The target is RelE, the toxin of a toxin–antitoxin addiction module from Candidatus Kaiserbacteria. Its site combines a hydrophobic patch, formed by helices and neighbouring strands, with a charged helical face near the N-terminus.

Target sequence: MYSIVSSHRFSRSLKKIQTSGTFSTSAASNFELIVICLKRGQAVLTTRRDHALASDMSAYRECHIKGDLLLVYRRFDSELIIELVDIGTHAQIFG

The starting binder, a 122-residue nanobody: QVQLVESGGGSVQAGGSLRLSCAASGSGLDINTMGWYRQAPGKQRELVAAILINVVIYYADFVKGRFTISRDNAKNTVYLQMNSLKPEDTAVYYCKAVAIPLRNPSLVYDYWGQGTQVTVSS

Modelled complex:
Amino acid sequence: MYSIVSSHRFSRSLKKIQTSGTFSTSAASNFELIVICLKRGQAVLTTRRDHALASDMSAYRECHIKGDLLLVYRRFDSELIIELVDIGTHAQIFG
Amino acid sequence: QVQLVESGGGSVQAGGSLRLSCAASGSGLDINTMGWYRQAPGKQRELVAAILINVVIYYADFVKGRFTISRDNAKNTVYLQMNSLKPEDTAVYYCKAVAIPLRNPSLVYDYWGQGTQVTVSS
Repeated sequence: MYSIVSSHRFSRSLKKIQTSGTFSTSAASNFELIVICLKRGQAVLTTRRDHALASDMSAYRECHIKGDLLLVYRRFDSELIIELVDIGTHAQIFG
Repeated sequence: QVQLVESGGGSVQAGGSLRLSCAASGSGLDINTMGWYRQAPGKQRELVAAILINVVIYYADFVKGRFTISRDNAKNTVYLQMNSLKPEDTAVYYCKAVAIPLRNPSLVYDYWGQGTQVTVSS
């Protein structure tokens, strides 16, 4: 199984969406399921629209937690690490 | 199999405090998430607080800073410190654990405790 680590950016962005009320109970449940799949090296469900980011972020992946709420993560297969990089709306993450 | 044992419930006056504990025991499973739900009579069970995947702490909006969740990973025990209690906090409080079997990684199991009554009188 992969180990989960979180970046400082992820932690700051999570605090913002919790404060604004964007991180609902259903969003929290969906986030948990996504991360469990990532820990096991399993494919993220197609309803999460998981995909590699284009351009200068091609090492990163994004998937949909709920609506416009996204998780950005990176996977290190040799180290068995999943890094949670950012969370938020497309505008909040990519600006 | 995971067994969850809650303790720390009881009766207190409004404004008081209680500390709930939930110890998880079992083998062959990776316990990723532990948290607390509550159910008042005639209402649906609702999330109170959780430590998701050992990295994310979530609190329901009604907590408003009054409760603190923590986890002792060495003991597989989660705690809920409940301060400034109100009569509307009266409910049965359930511990929940989310676990992944080591041998069957496509499965996710939710385990529930038996519940502990919290009663807050005015």

Numbering runs sequentially along each chain, not by an antibody scheme. All structures and binding changes here are computed predictions, not measurements. Each mutant is built on and compared with the current lead, initially the starting nanobody.

The first mutant is p.Ile53Val/p.Tyr58Phe/p.Pro105Arg. In CDR2, Ile53 packs against target Phe31, Glu32 and Val35, while Tyr58 lies along target Phe23, Ser24 and Ala28 and hydrogen-bonds to Thr25. The backbone of CDR3 Pro105 bonds to target Arg40. Predicted affinity is essentially unchanged, and the lead stays. Val53 loses target Phe31, Phe58 keeps its packing without the hydrogen bonds, and Arg105 retains the backbone bond. Opposing effects could be cancelling.

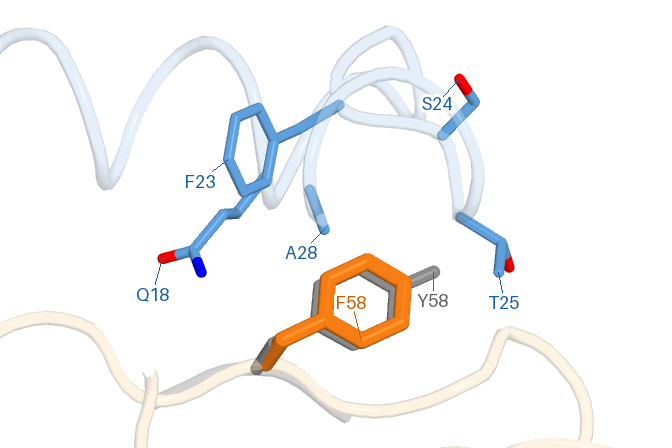
The p.Tyr58Phe substitution near target Phe23, Ser24, Thr25 and Ala28, with the old side chain gray, the new one orange and target residues blue. Throughout, dashed lines are the polar contacts of just the one model drawn; a bond that most other predictions lack is treated as absent in the text.

In p.Leu107Glu, the substitution falls on a CDR3 residue whose backbone bonds to target Arg40. The mutant ranks about level and is not kept. Glu107 makes no lasting contact, so an acid near an arginine does not guarantee a salt bridge.

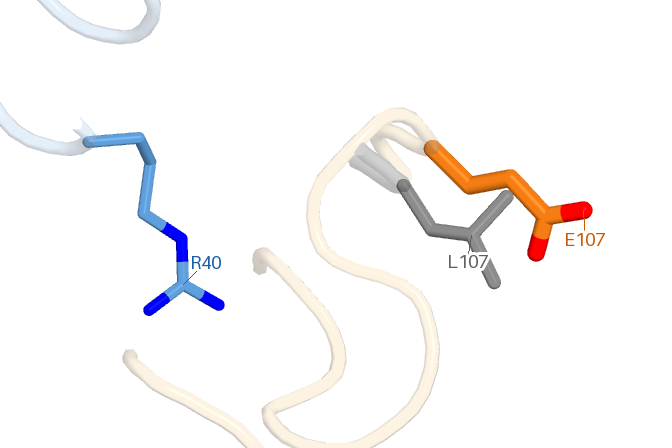
The p.Leu107Glu substitution beside target Arg40.

Next comes p.Asn32Tyr/p.Thr33His/p.Val98Tyr. In CDR1, Asn32 hydrogen-bonds to target Lys39 and Thr33 to target Glu32, each also packing against its partner; CDR3 Val98 grazes target Glu32 and Ile36. The combination is predicted to weaken binding greatly. It cannot be docked with confidence, perhaps because the added rings crowd the helix.

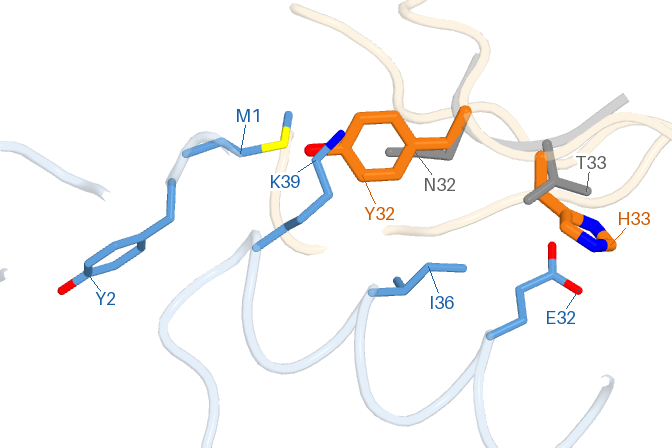
The p.Asn32Tyr and p.Thr33His substitutions overlaid on the earlier design's pose, near target Glu32, Ile36 and Lys39.

The mutant p.Asn32Glu/p.Leu52Phe/p.Ser106His alters the same partner of target Lys39, along with CDR2 Leu52, which rests on target Ala28, and CDR3 Ser106, which brushes target Arg40 and Gln42. It is inferior by the score. Glutamate could in principle pair with the lysine, but the binding mode is uncertain and no single substitution can be blamed.

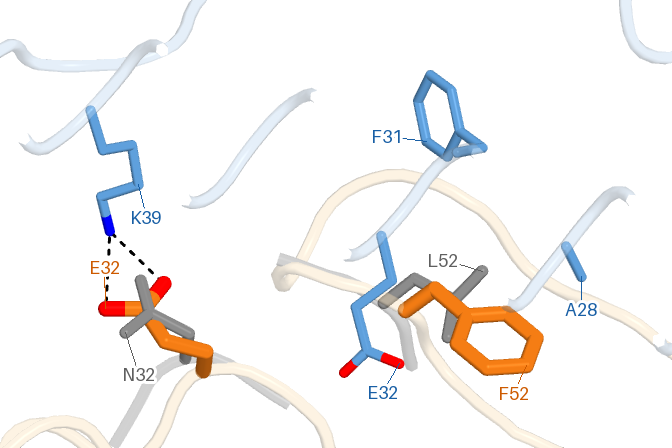
The p.Leu52Phe and p.Asn32Glu substitutions with target Ala28, Phe31, Glu32 and Lys39.

With p.Asn54Gly, CDR2 gives up a side chain that has no regular partner on the target. Predicted affinity holds steady, leaving the lead in place. Gly54 likewise stays out of contact.

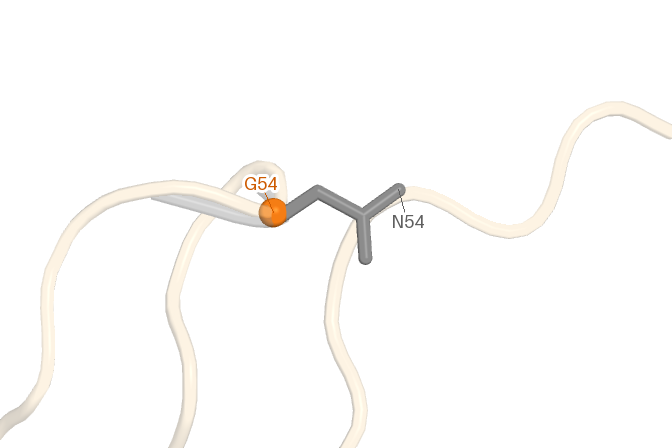
The p.Asn54Gly substitution, with no target residue near enough to draw.

The substitution p.Asn32Ser shortens the residue that both packs against and hydrogen-bonds to target Lys39. Predicted affinity rises, and this becomes the current lead. Ser32 keeps the hydrogen bond without the packing. Elsewhere, binder Val108 settles against target Arg40 and Leu107 loses its backbone bond to it. A smaller polar group may serve the lysine with less crowding.

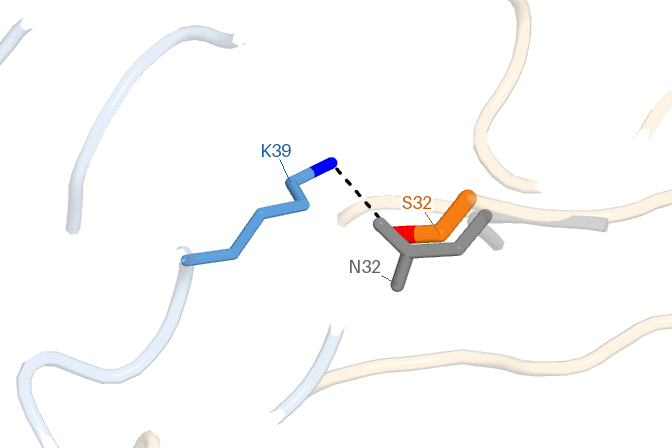
The p.Asn32Ser substitution beside target Lys39.

In p.Asp30Trp/p.Ile53Trp/p.Tyr58His, CDR1 Asp30 starts out touching target Met1 and forming a salt bridge with Lys39. Ile53 sits on target Phe31 and Val35, and Tyr58 bonds to target Thr25. This mutant ranks far lower and has no reliable placement. Removing the charge pair and forcing in bulky indoles are both plausible causes.

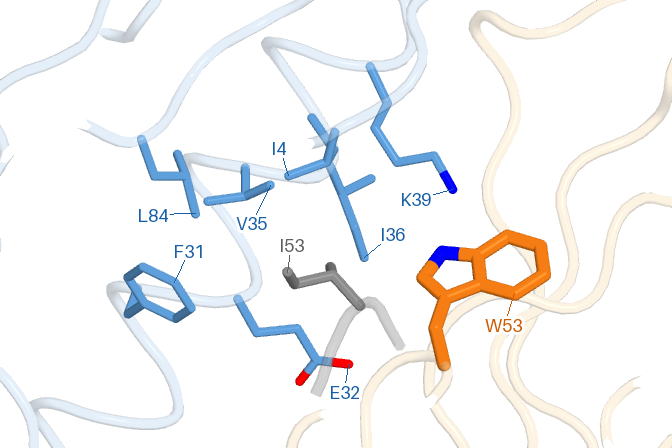
The p.Ile53Trp substitution overlaid on the earlier design's pose, among target Phe31, Glu32, Val35 and Ile36.

The mutant p.Asp30Phe/p.Ser32Asn/p.Leu107Met replaces both Asp30 and Ser32, the polar partners of target Lys39, plus a leucine that now only skims target Arg40. Predicted affinity falls steeply, and the model settles on no clear complex. The return to Asn32 undoes an earlier gain, and phenylalanine cannot form a salt bridge, so both may contribute.

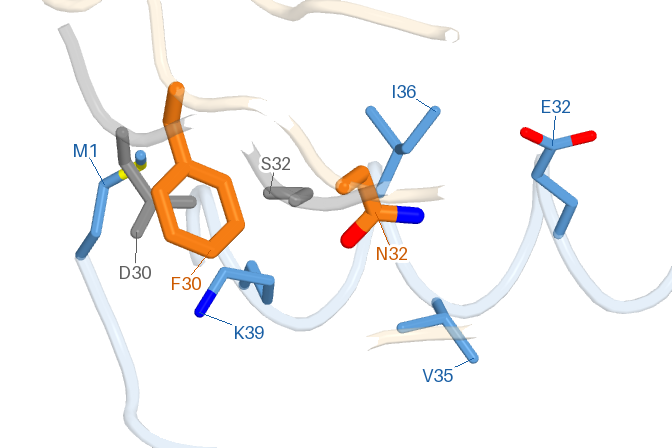
The p.Asp30Phe and p.Ser32Asn substitutions near target Met1, Val35 and Lys39.

Now p.Ile53Val appears alone, trimming the side chain on target Phe31 and Val35. It is predicted to strengthen binding and joins Ser32 in the current lead. Although smaller, Val53 reaches target Glu32 and Ile36 as well, suggesting a closer fit to the helix. The first mutant showed no such gain, but had other substitutions and still carried Asn32.

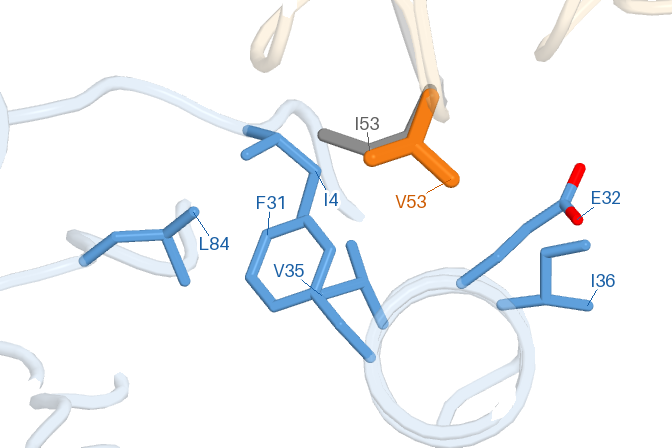
The p.Ile53Val substitution among target Phe31, Glu32, Val35 and Ile36.

The substitution p.Asp30Glu lengthens the acid that touches target Met1 and pairs with Lys39. By the score it is far inferior. Glu30 preserves those contacts, but Ser32 loses its bond to target Lys39, Val53 leaves target Phe31 and Tyr58 leaves target Ser24. The extra methylene appears to maintain the salt bridge at its neighbours' expense.

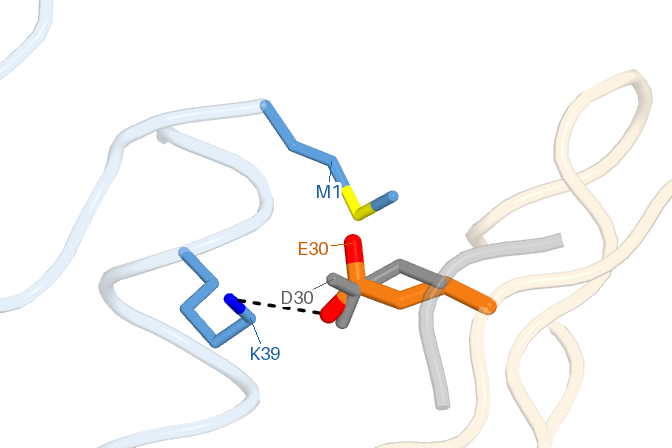
The p.Asp30Glu substitution with target Met1 and Lys39.

With p.Thr33Ile, the residue that packs against and hydrogen-bonds to target Glu32 becomes hydrophobic. Predicted affinity falls sharply, and no dependable arrangement emerges. Isoleucine keeps the branched shape but is larger and lacks the hydroxyl, probably leaving the carboxylate against a nonpolar surface.

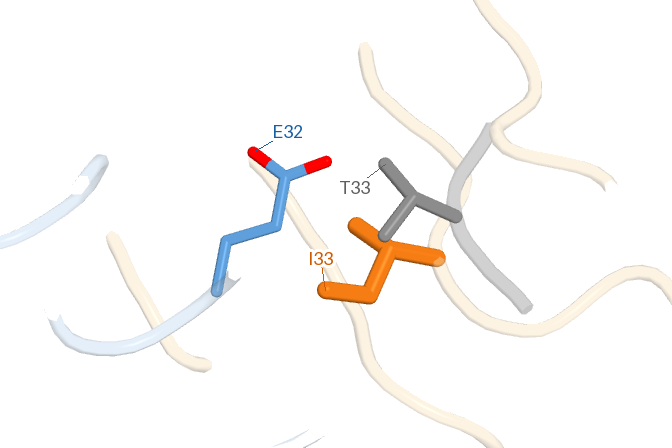
The p.Thr33Ile substitution beside target Glu32.

In p.Ser32Gln, a long amide replaces the serine bonded to target Lys39. The mutant ranks much lower. Gln32 both bonds to and packs against the lysine, but Asp30 loses its salt bridge and Val53 slips off target Phe31. Together with serine's advantage over asparagine, this suggests that room here is limited.

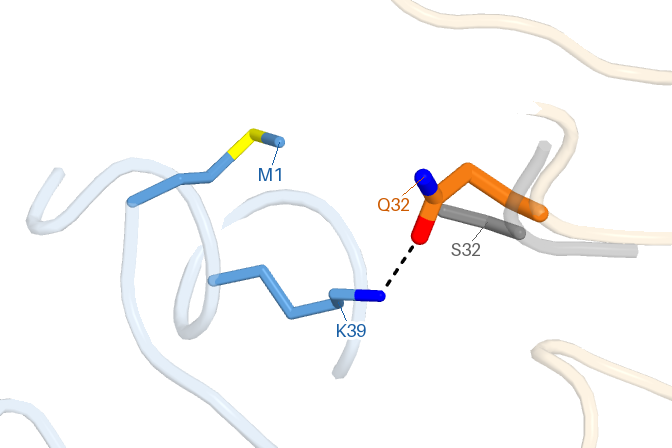
The p.Ser32Gln substitution near target Met1 and Lys39.

The substitution p.Ile100Val shortens a CDR3 side chain lying against target Met1 and Arg40. It is predicted to weaken binding substantially. Val100 keeps only the arginine, around which the loop rearranges: binder Pro105 and Leu107 gain contacts while Ser106 and Val108 lose theirs. Val53 also parts from target Phe31. Isoleucine's reach to the methionine may steady the wider interface.

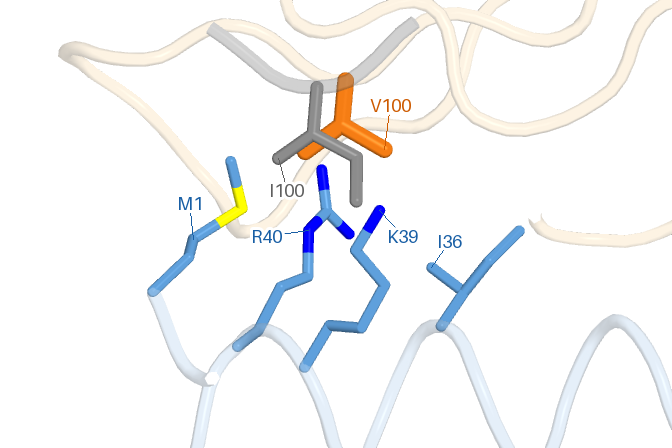
The p.Ile100Val substitution among target Met1, Ile36, Lys39 and Arg40.

The mutant p.Asp30Glu/p.Val98Leu/p.Ile100Arg changes the salt-bridging aspartate, the valine at the edge of target Glu32 and Ile36, and the isoleucine on target Met1 and Arg40. It ranks far lower, with its position on the target unresolved. Glu30 was already costly alone, and Arg100 may be repelled by target Lys39 and Arg40.

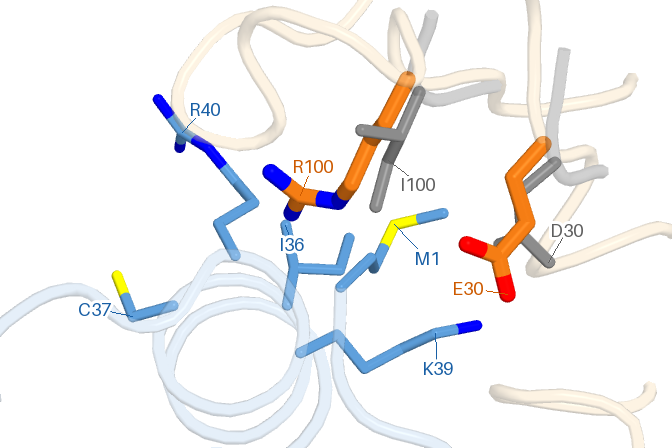
The p.Ile100Arg and p.Asp30Glu substitutions overlaid on the earlier design's pose, near target Met1, Lys39 and Arg40.

In p.Pro105Gln, a flexible amide replaces the proline whose backbone bonds to target Arg40. Predicted affinity falls a long way. That bond survives and Leu107 regains its own, while Val108 stops packing on the arginine. These modest shifts do not readily explain so large a loss.

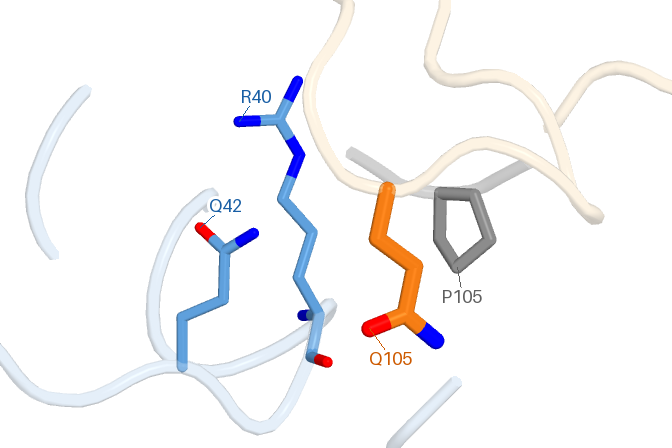
The p.Pro105Gln substitution near target Arg40 and Gln42.

The substitution p.Pro105Tyr puts an aromatic ring at the same position beside target Arg40. It scores on a par with the current lead and is not adopted. Tyr105 keeps the backbone bond, packs against target Met1 and Arg40, and hydrogen-bonds to the Met1 backbone. These additions might offset a cost of removing proline, which evidently is not indispensable.

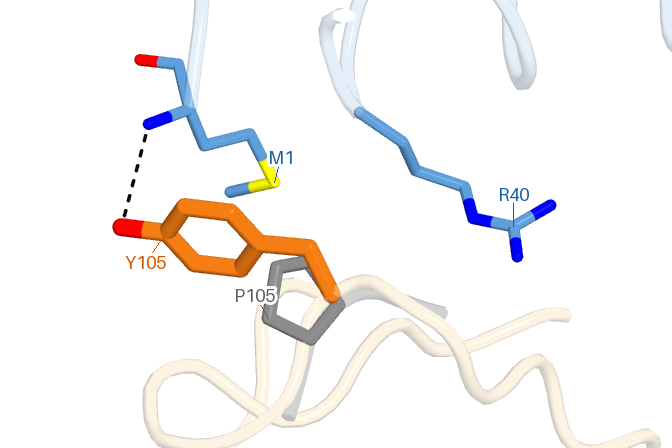
The p.Pro105Tyr substitution with target Met1 and Arg40.

With p.Leu102Met, the change affects a CDR3 residue in glancing contact with target Met1. The ranking hardly moves, so leucine stays. Met102 is just as peripheral, as might be expected of a similar hydrophobic side chain at the rim.

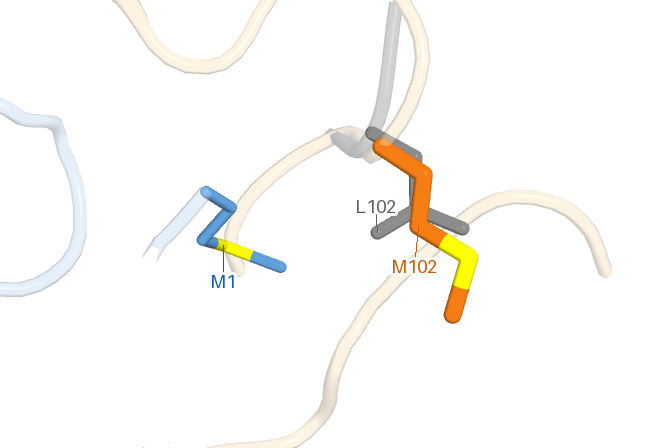
The p.Leu102Met substitution near target Met1.

The substitution p.Val108Pro replaces a CDR3 valine packed against target Arg40. It proves much inferior by the score, and its docking is uncertain. Proline removes a backbone NH and restricts the chain, which could distort the loop.

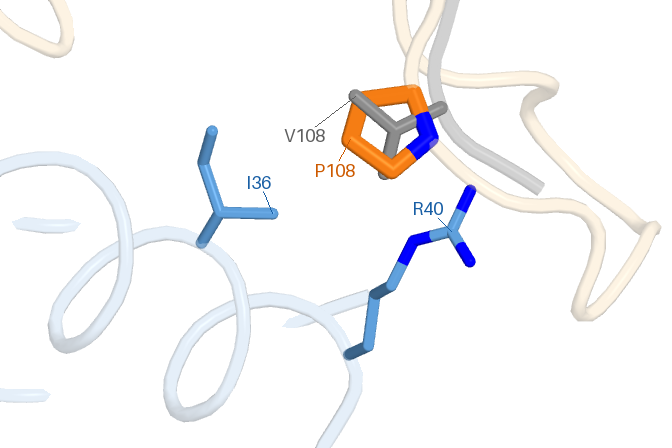
The p.Val108Pro substitution near target Ile36 and Arg40.

In p.Val55Ile/p.Tyr58Ile/p.Leu107Glu, CDR2 Val55 begins against target Ile4, Tyr58 lies along target Phe23, Ser24, Thr25 and Ala28 with hydrogen bonds to the threonine, and Leu107 skims target Arg40. The mutant ranks higher and becomes the current lead. Ile55 now packs against target Phe10 and Phe31, while Ile58 only grazes target Ala28 and Glu107 remains marginal. Binder Val56 releases target Phe10, and Pro105 gains packing on target Arg40. Better filling of the aromatic patch is a plausible reason, but Glu107 alone was neutral on an earlier lead and neither isoleucine is tested separately.

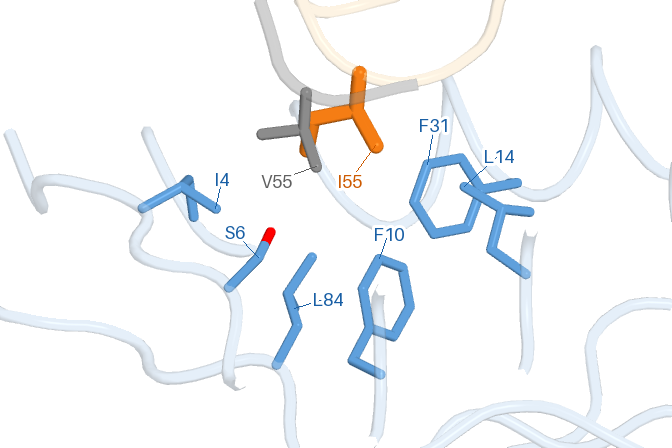
The p.Val55Ile substitution among target Ile4, Phe10, Leu14 and Phe31.

This last mutant is the best overall, carrying p.Asn32Ser/p.Ile53Val/p.Val55Ile/p.Tyr58Ile/p.Leu107Glu. Its predicted affinity is far above that of the starting nanobody, and its interface is modelled with confidence.

Final sequence: QVQLVESGGGSVQAGGSLRLSCAASGSGLDISTMGWYRQAPGKQRELVAAILVNIVIIYADFVKGRFTISRDNAKNTVYLQMNSLKPEDTAVYYCKAVAIPLRNPSEVYDYWGQGTQVTVSS

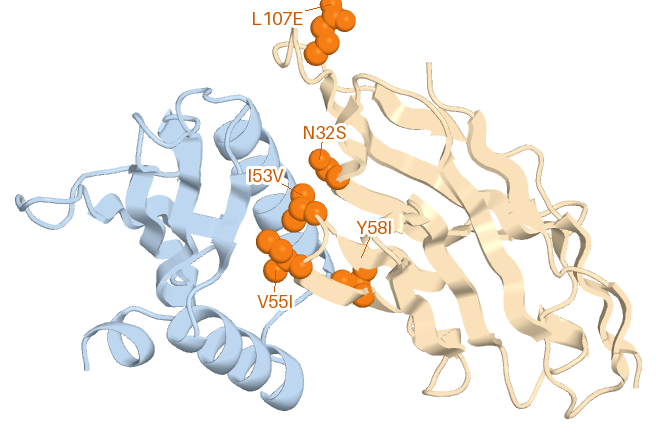
The whole final complex, with the target pale blue, the binder pale orange and side chains that differ from the start as orange spheres.

Against this target, the predictions favor short polar side chains in CDR1: Asp30 and Ser32 sharing target Lys39, and Thr33 offering a hydroxyl to target Glu32. They favor compact aliphatic residues in CDR2, with Leu52 and Val53 on the target helix and Ile55 and Val56 covering the patch of target Phe10, Leu14, Phe23 and Phe31. In CDR3, they favor Ile100 spanning target Met1, Ile36, Lys39 and Arg40, while the backbones of Pro105 and Ser106 and the side chain of Val108 engage that arginine. Binder positions 54, 102 and 107 tolerate the single substitutions tried, and the hydrogen bonds of Tyr58 appear dispensable.

The predictions argue against lengthening binder residues 30 or 32, making 33 hydrophobic, shortening 100, or placing glutamine at 105 or proline at 108. Large aromatics at positions 30, 32 and 53 also fare poorly, though they are tested only in combinations. Side chains that fit without displacing their neighbours do better in these models than those that simply reach further.